The target is coiled-coil domain-containing protein 94 from flowering plants (Mesangiospermae).

Target sequence: MVRIMLPMSIRCNTCENCMCRGTKFNARKQEIPGETYMGIQIFRFYFKCNRCAAELTMRSDPQTADYIVGPEATRLNAEDEAAHEMIQPLQNLAL

Starting antibody Fv, numbered sequentially along each chain: VH: QVQLVQSGAEVRKPGASVTVSCKTSGYTFTRFPIVWVRQAPGQGLEWMGVIFPGNNNTYFAQKFKGRVTLTRDTSTSTVFMELSSLRSDDTAIYYCARLYNERYSSDPDANRDFWGQGTLVTVSS VL: DIVMTQSPLSLPVTPGEAASISCRSSQSLLQSNGNNLLDWYLQKPGQSPQLLIYLASNRATGVPHRFSGSGSGTEFTLKISRVEAEDVGVYYCMQLSEPPTFGQGTKVEIK

Backbone model:
Amino acid sequence: MVRIMLPMSIRCNTCENCMCRGTKFNARKQEIPGETYMGIQIFRFYFKCNRCAAELTMRSDPQTADYIVGPEATRLNAEDEAAHEMIQPLQNLAL
Amino acid sequence: QVQLVQSGAEVRKPGASVTVSCKTSGYTFTRFPIVWVRQAPGQGLEWMGVIFPGNNNTYFAQKFKGRVTLTRDTSTSTVFMELSSLRSDDTAIYYCARLYNERYSSDPDANRDFWGQGTLVTVSS
Amino acid sequence: DIVMTQSPLSLPVTPGEAASISCRSSQSLLQSNGNNLLDWYLQKPGQSPQLLIYLASNRATGVPHRFSGSGSGTEFTLKISRVEAEDVGVYYCMQLSEPPTFGQGTKVEIK
């Protein structure tokens, strides 16, 4: 388990709870075997909605220097500046 | 109006280092990765490394690890490539290029690349 | 490293004819998000390379519709439906999964 901060705002698709950029979660970090971009390992993170406890996922995306939220949630403000000022591997978001 | 302008040709002796600059304009510098590719005379393209200017992460082809350094200066929107311990087979044209970024695909310029003009580096005794 | 193999290495064409270039990778380039990490480039004589097709099948902005890409996994094809004189140059495929590697290049010339 690692502690992470959300790099973007999201809405849970199960209960419609909104979780802001910077909200802290305990997450399970997983390497996706055999998936790299320019040699950079791609990771998936599993965490829970802080309202309904539905499982949420997020995949690192080195190609865009960003993160992709899984189908369990919807990214808010998809064009925000998170890619430029908070672009770090999710392992670097641990406190 | 996106533009990448590289520094001029360089001549070096074996064992020296060289730095090539790549000044970018016309787009948000931190949103797109910059790759470096070289081409020896009469040869194909060879990928060297990438820098992500937003977080300063860098990754390199195994052949160049330990000899190549990529840095950036966000205030001038410029990337620098330093190649050390030069050998004669490092003689090549060195290109910087801004990759596409599908995150910004509503902008037509995000769905293409842009290349610098190339910098000839000659390594000779 | 992933080895990229292009064929043919030399392709003389008559203007107006179709052309096809193959690229094979030593490992699958298909990822779990559905993307094939394979780009196509053209380097015209005396110029920097330029992107034609990204992620196997998407035409880059400004690239004429006569260029198309297809394929998945380990086998990819670039097609030019009607070759024009301005299409001469060297075509490269490049994989983006491991540290990128280019194919050897395919030189397209007007005969």

All structures and binding outcomes here are computed predictions, not measurements.

Q: How do heavy phenylalanine 52 to histidine and heavy arginine 103 to serine stack up against the starting design?

A: Behind it in predicted binding, so the start remains our reference. Heavy Phe52 rests against target Ile40, while heavy Arg103 forms salt bridges to target Asp66 and Asp80. The variant has no reliable pose, and either loss could be responsible.

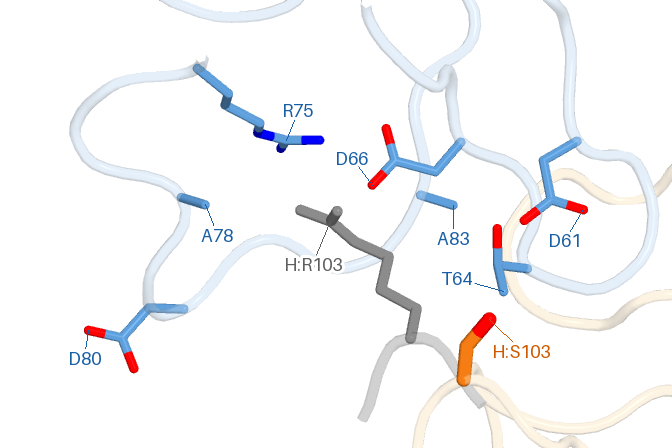
Heavy arginine 103 to serine near target Asp66 and Asp80, with the old side chain gray, the new one orange and target residues blue. Dashes in these pictures mark polar contacts in a single prediction; only those that persist from model to model count as bonds in the text.

Q: Does heavy valine 50 to phenylalanine tend to improve or spoil binding?

A: Neither, the prediction suggests, so we keep valine. The ring reaches target Ile40 as well as Met38, but the pose shifts and heavy Arg103 loses its bridge to target Asp66. Gains and losses may cancel.

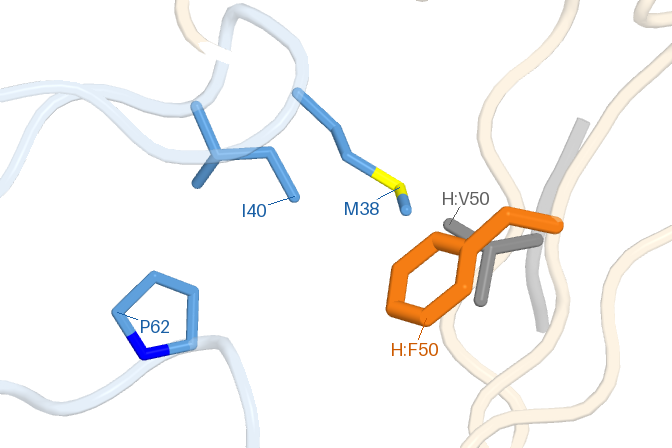
Heavy valine 50 to phenylalanine with target Met38, Ile40 and Pro62.

Q: What's the verdict on heavy glycine 54 to threonine?

A: No real predicted change, and the reference stands. Glycine grazes target His84 and threonine grazes target Ala65, so neither offers much grip.

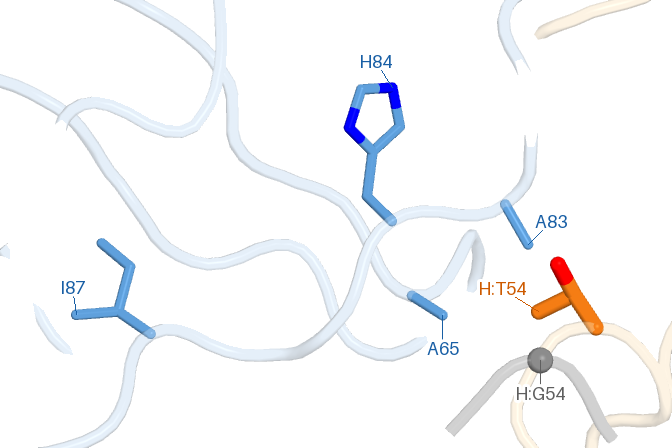
Heavy glycine 54 to threonine near target Ala65 and His84.

Q: Do heavy phenylalanine 52 to asparagine, tyrosine 100 to asparagine and glutamate 102 to tyrosine improve, impair or maintain binding?

A: They likely impair it severely and are dropped. No dependable pose emerges. Of the original residues, only heavy Phe52 has a substantial contact, making its replacement with a small polar group the main suspect.

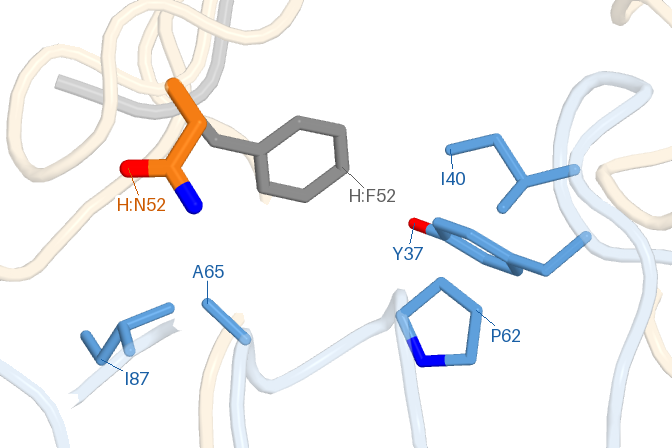
Heavy phenylalanine 52 to asparagine, overlaid on the earlier pose near target Ile40 and Pro62.

Q: With only heavy asparagine 101 to tyrosine and light serine 32 to asparagine, would binding stay the same?

A: No, it is predicted to increase, and this becomes the reference. In a shifted pose, heavy Tyr101 covers target Gln63 as well as Thr64. Light Asn32 trades serine's hydrogen bonds to target Glu35 for bonds to the backbone of Pro33 and Gly34. Either mutation could supply the gain.

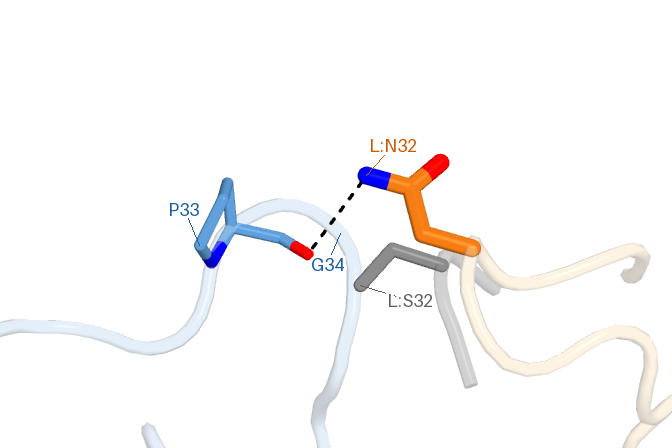
Light serine 32 to asparagine beside target Pro33 and Gly34, with the earlier binder overlaid on the variant's pose.

Q: Does binding rise after heavy glycine 54 to tyrosine, light leucine 96 to glutamine and light glutamate 98 to serine?

A: No, predicted binding falls, and the reference stays. Heavy Tyr54 finds target Ala65 and Met86, but light Gln96 loses leucine's packing against target Met38, keeping only the backbone bond. Light position 98 remains peripheral. The lost hydrophobic contact may outweigh the new ones.

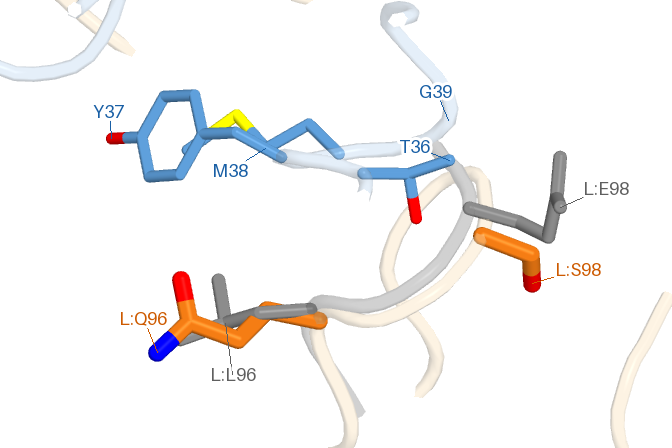
Light leucine 96 to glutamine and glutamate 98 to serine along target Thr36 to Gly39.

Q: How does heavy tyrosine 100 to arginine compare with the reference?

A: Roughly level in the prediction, so it is set aside. Both side chains only brush the target around Gln63, which may explain the tolerance.

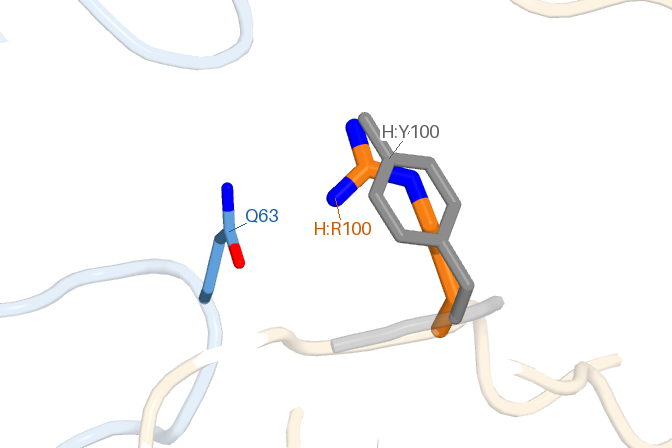
Heavy tyrosine 100 to arginine near target Gln63.

Q: Do heavy proline 33 to arginine, tyrosine 100 to lysine and tyrosine 101 to asparagine, plus light proline 100 to alanine, help or hurt?

A: They are predicted to hurt, and none is kept. Heavy Arg33 adds hydrogen bonds to target Tyr37 and Gln63, while heavy Lys100 makes no lasting contact. However, heavy Asn101 no longer covers target Gln63, and light Ala100 lets go of target Met38. Reduced packing is a plausible cause.

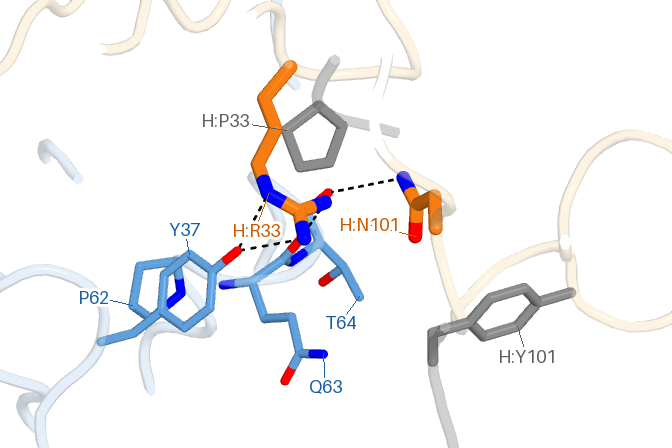
Heavy proline 33 to arginine and tyrosine 101 to asparagine with target Tyr37, Gln63 and Thr64.

Q: What's the verdict on heavy threonine 30 to histidine with light asparagine 32 to histidine?

A: Predicted binding hardly moves, so the reference holds. Heavy His30 gives up threonine's contact with target His84. Light His32 preserves the bonds to target Pro33 and Gly34, suggesting that either polar side chain fits.

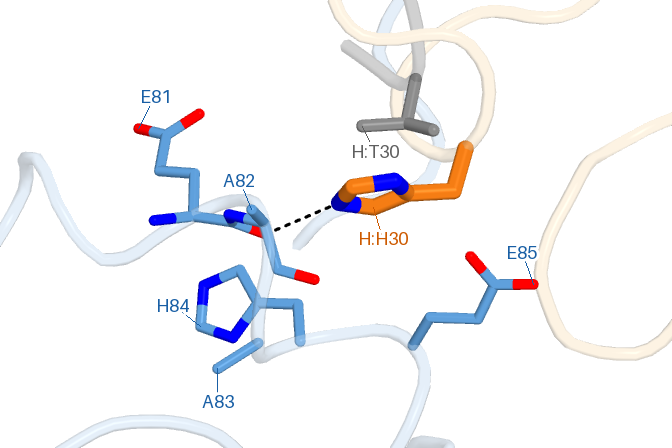
Heavy threonine 30 to histidine near target Glu81 to Glu85.

Q: What should we expect from heavy proline 33 to glycine, leucine 99 to valine and arginine 103 to asparagine, plus light proline 100 to leucine?

A: Much weaker predicted binding, so all are discarded. No convincing pose remains. In the reference, heavy Leu99 and light Pro100 touch target Met38, heavy Pro33 touches target Gln63, and heavy Arg103 is barely engaged. Altered packing and the loss of two rigid prolines could both matter.

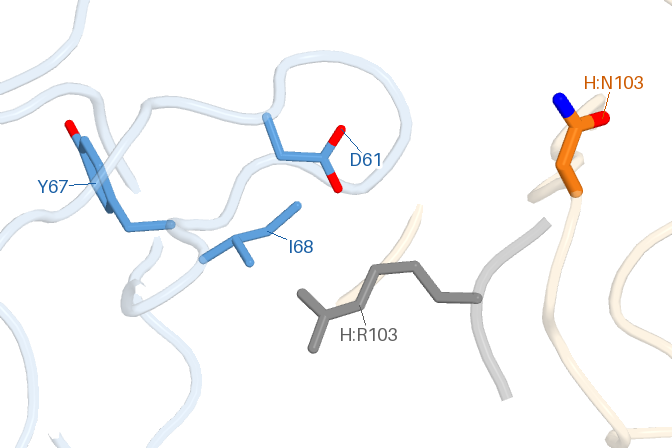
Heavy arginine 103 to asparagine, overlaid on the earlier pose near target Asp61, Tyr67 and Ile68.

Q: If heavy arginine 103 to tyrosine and light proline 99 to phenylalanine were the only differences, would binding stay the same?

A: Yes, about the same in the model, and we keep the reference. Heavy Tyr103 settles against target Ile68, while light Phe99, like proline, skims target Met38 and Gly39. The arginine's charge appears dispensable in this pose.

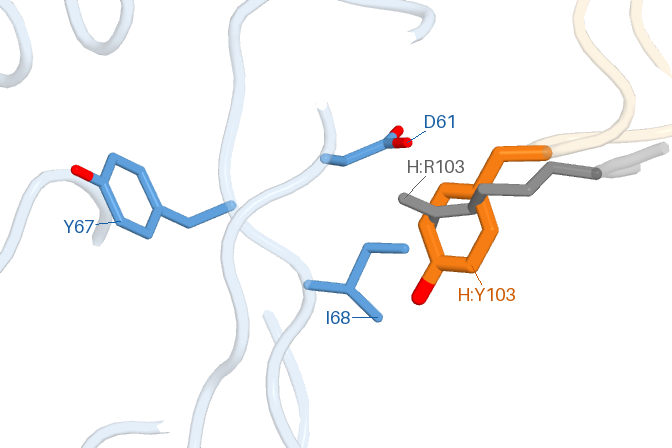
Heavy arginine 103 to tyrosine with target Asp61, Tyr67 and Ile68.

Q: Does binding rise after heavy arginine 31 to tyrosine, heavy tyrosine 100 to glutamine and light serine 97 to asparagine?

A: No, it is predicted to fall sharply, leaving the reference in place. The variant's pose is uncertain. Tyrosine cannot replace heavy Arg31's salt bridge to target Asp66, and asparagine might disturb light Ser97's backbone bonds to target Thr36 and Gly39.

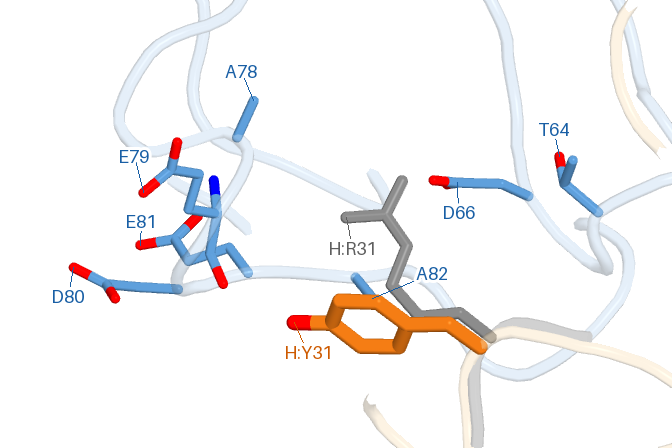
Heavy arginine 31 to tyrosine, overlaid on the earlier pose near target Asp66 and Glu81.

Q: How do heavy valine 35 to leucine, phenylalanine 52 to methionine and leucine 99 to isoleucine stack up?

A: Behind the reference in predicted binding, so they go. Heavy Leu35 still meets target Met38, but heavy Ile99 does not, and heavy Met52 keeps target Ile40 while losing Pro62. All three remain hydrophobic, so shape seems to matter too.

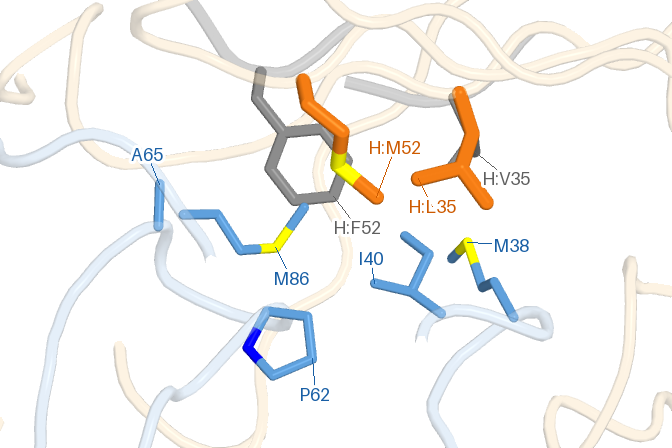
Heavy phenylalanine 52 to methionine and valine 35 to leucine with target Met38, Ile40 and Pro62.

Q: Do heavy tyrosine 100 to arginine, glutamate 102 to aspartate and tyrosine 104 to tryptophan improve or spoil binding?

A: They improve predicted binding and give us a new reference. The shorter heavy Asp102 hydrogen-bonds to target Gln63, which glutamate only grazed. Heavy Trp104 reaches target Thr64, where tyrosine had no steady contact. Heavy Arg100 remains peripheral and made little difference alone, so the other two are likelier contributors.

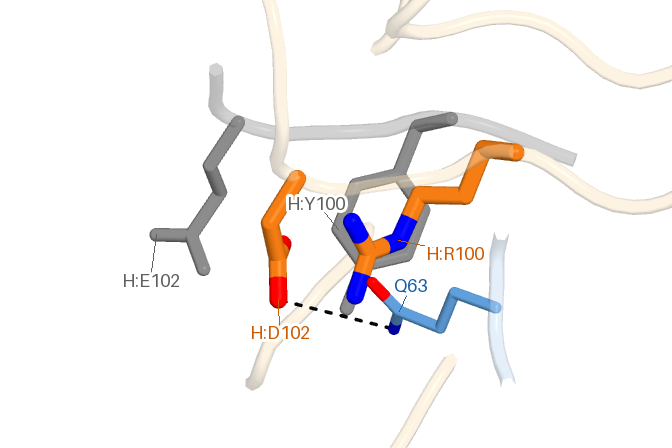
Heavy glutamate 102 to aspartate and tyrosine 100 to arginine near target Gln63.

Q: What's the verdict on heavy valine 50 to phenylalanine in this background?

A: Favorable: stronger predicted binding, and it joins the reference. The ring again spans target Met38 and Ile40, this time without shifting the pose or costing contacts. Heavy Arg31 also gains a salt bridge to target Glu81. A mutation's value can apparently depend on its surroundings.

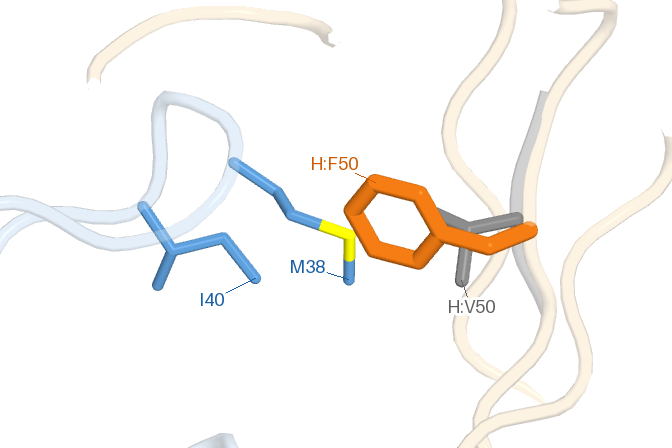
Heavy valine 50 to phenylalanine with target Met38 and Ile40.

Q: Do heavy phenylalanine 32 to threonine and light leucine 96 to glutamine improve, impair or maintain binding?

A: They likely impair it greatly, so neither stays. Heavy Thr32 loses the ring's contact with target Thr64. Light Gln96 holds on to target Met38 but loses Tyr37. This glutamine has now featured in two weaker variants, though never alone.

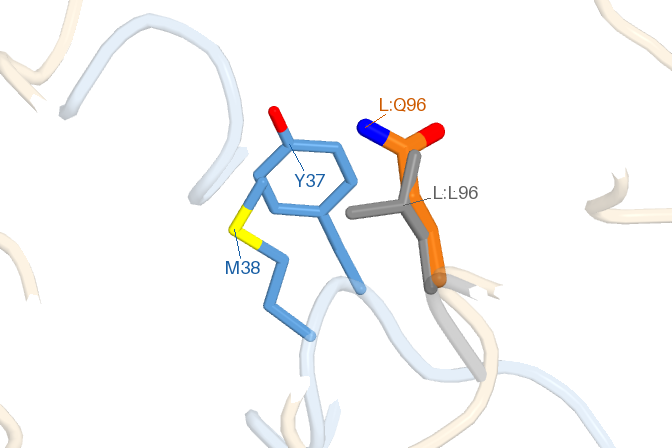
Light leucine 96 to glutamine with target Tyr37 and Met38.

Q: With heavy threonine 28 to isoleucine and light serine 97 to alanine, glutamate 98 to tyrosine and proline 99 to leucine, would binding stay the same?

A: No, it is predicted to increase, and all four are kept. Light Tyr98 takes over the backbone bond to target Gly39 from position 97, where alanine retains only a backbone bond to target Thr36. Heavy Ile28 loses a hydrogen bond to target Glu81, and light Leu99 loosens the contact with target Gly39. These contacts do not explain the gain.

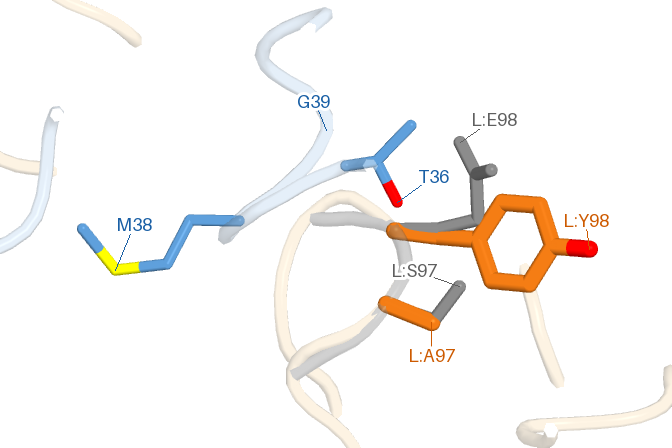
Light serine 97 to alanine and glutamate 98 to tyrosine with target Thr36, Met38 and Gly39.

That variant is the best overall, with a confidently modelled interface and far better predicted binding than the start: VH: QVQLVQSGAEVRKPGASVTVSCKTSGYIFTRFPIVWVRQAPGQGLEWMGFIFPGNNNTYFAQKFKGRVTLTRDTSTSTVFMELSSLRSDDTAIYYCARLRYDRWSSDPDANRDFWGQGTLVTVSS VL: DIVMTQSPLSLPVTPGEAASISCRSSQSLLQNNGNNLLDWYLQKPGQSPQLLIYLASNRATGVPHRFSGSGSGTEFTLKISRVEAEDVGVYYCMQLAYLPTFGQGTKVEIK

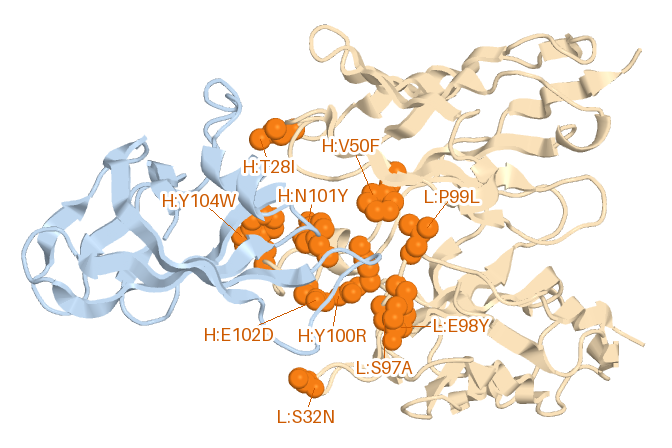
The final complex, with the target pale blue, the binder pale orange and side chains that differ from the start as orange spheres.

So what does this target want? The predictions favor a close hydrophobic fit around target Met38 and Ile40, supplied by heavy Trp47, Phe50, Phe52 and Tyr59 and light Leu96 and Pro100. At target Gln63 and Thr64, they favor aromatic rings at heavy 32, 101 and 104, alongside a short hydrogen-bonding residue such as heavy Asp102.

Along the target loop from Pro33 to Gly39, they favor polar side chains at light 31 and 32 and backbone hydrogen bonds from light 96 to 98. Heavy Arg103 pairs with target Asp66 in the final model, although tyrosine was tolerated earlier.

The predictions argue against shrinking the contacting rings or making the residues around target Met38 smaller or more polar. Those warnings come from combined mutations, so they are firmer for each patch than for any single position.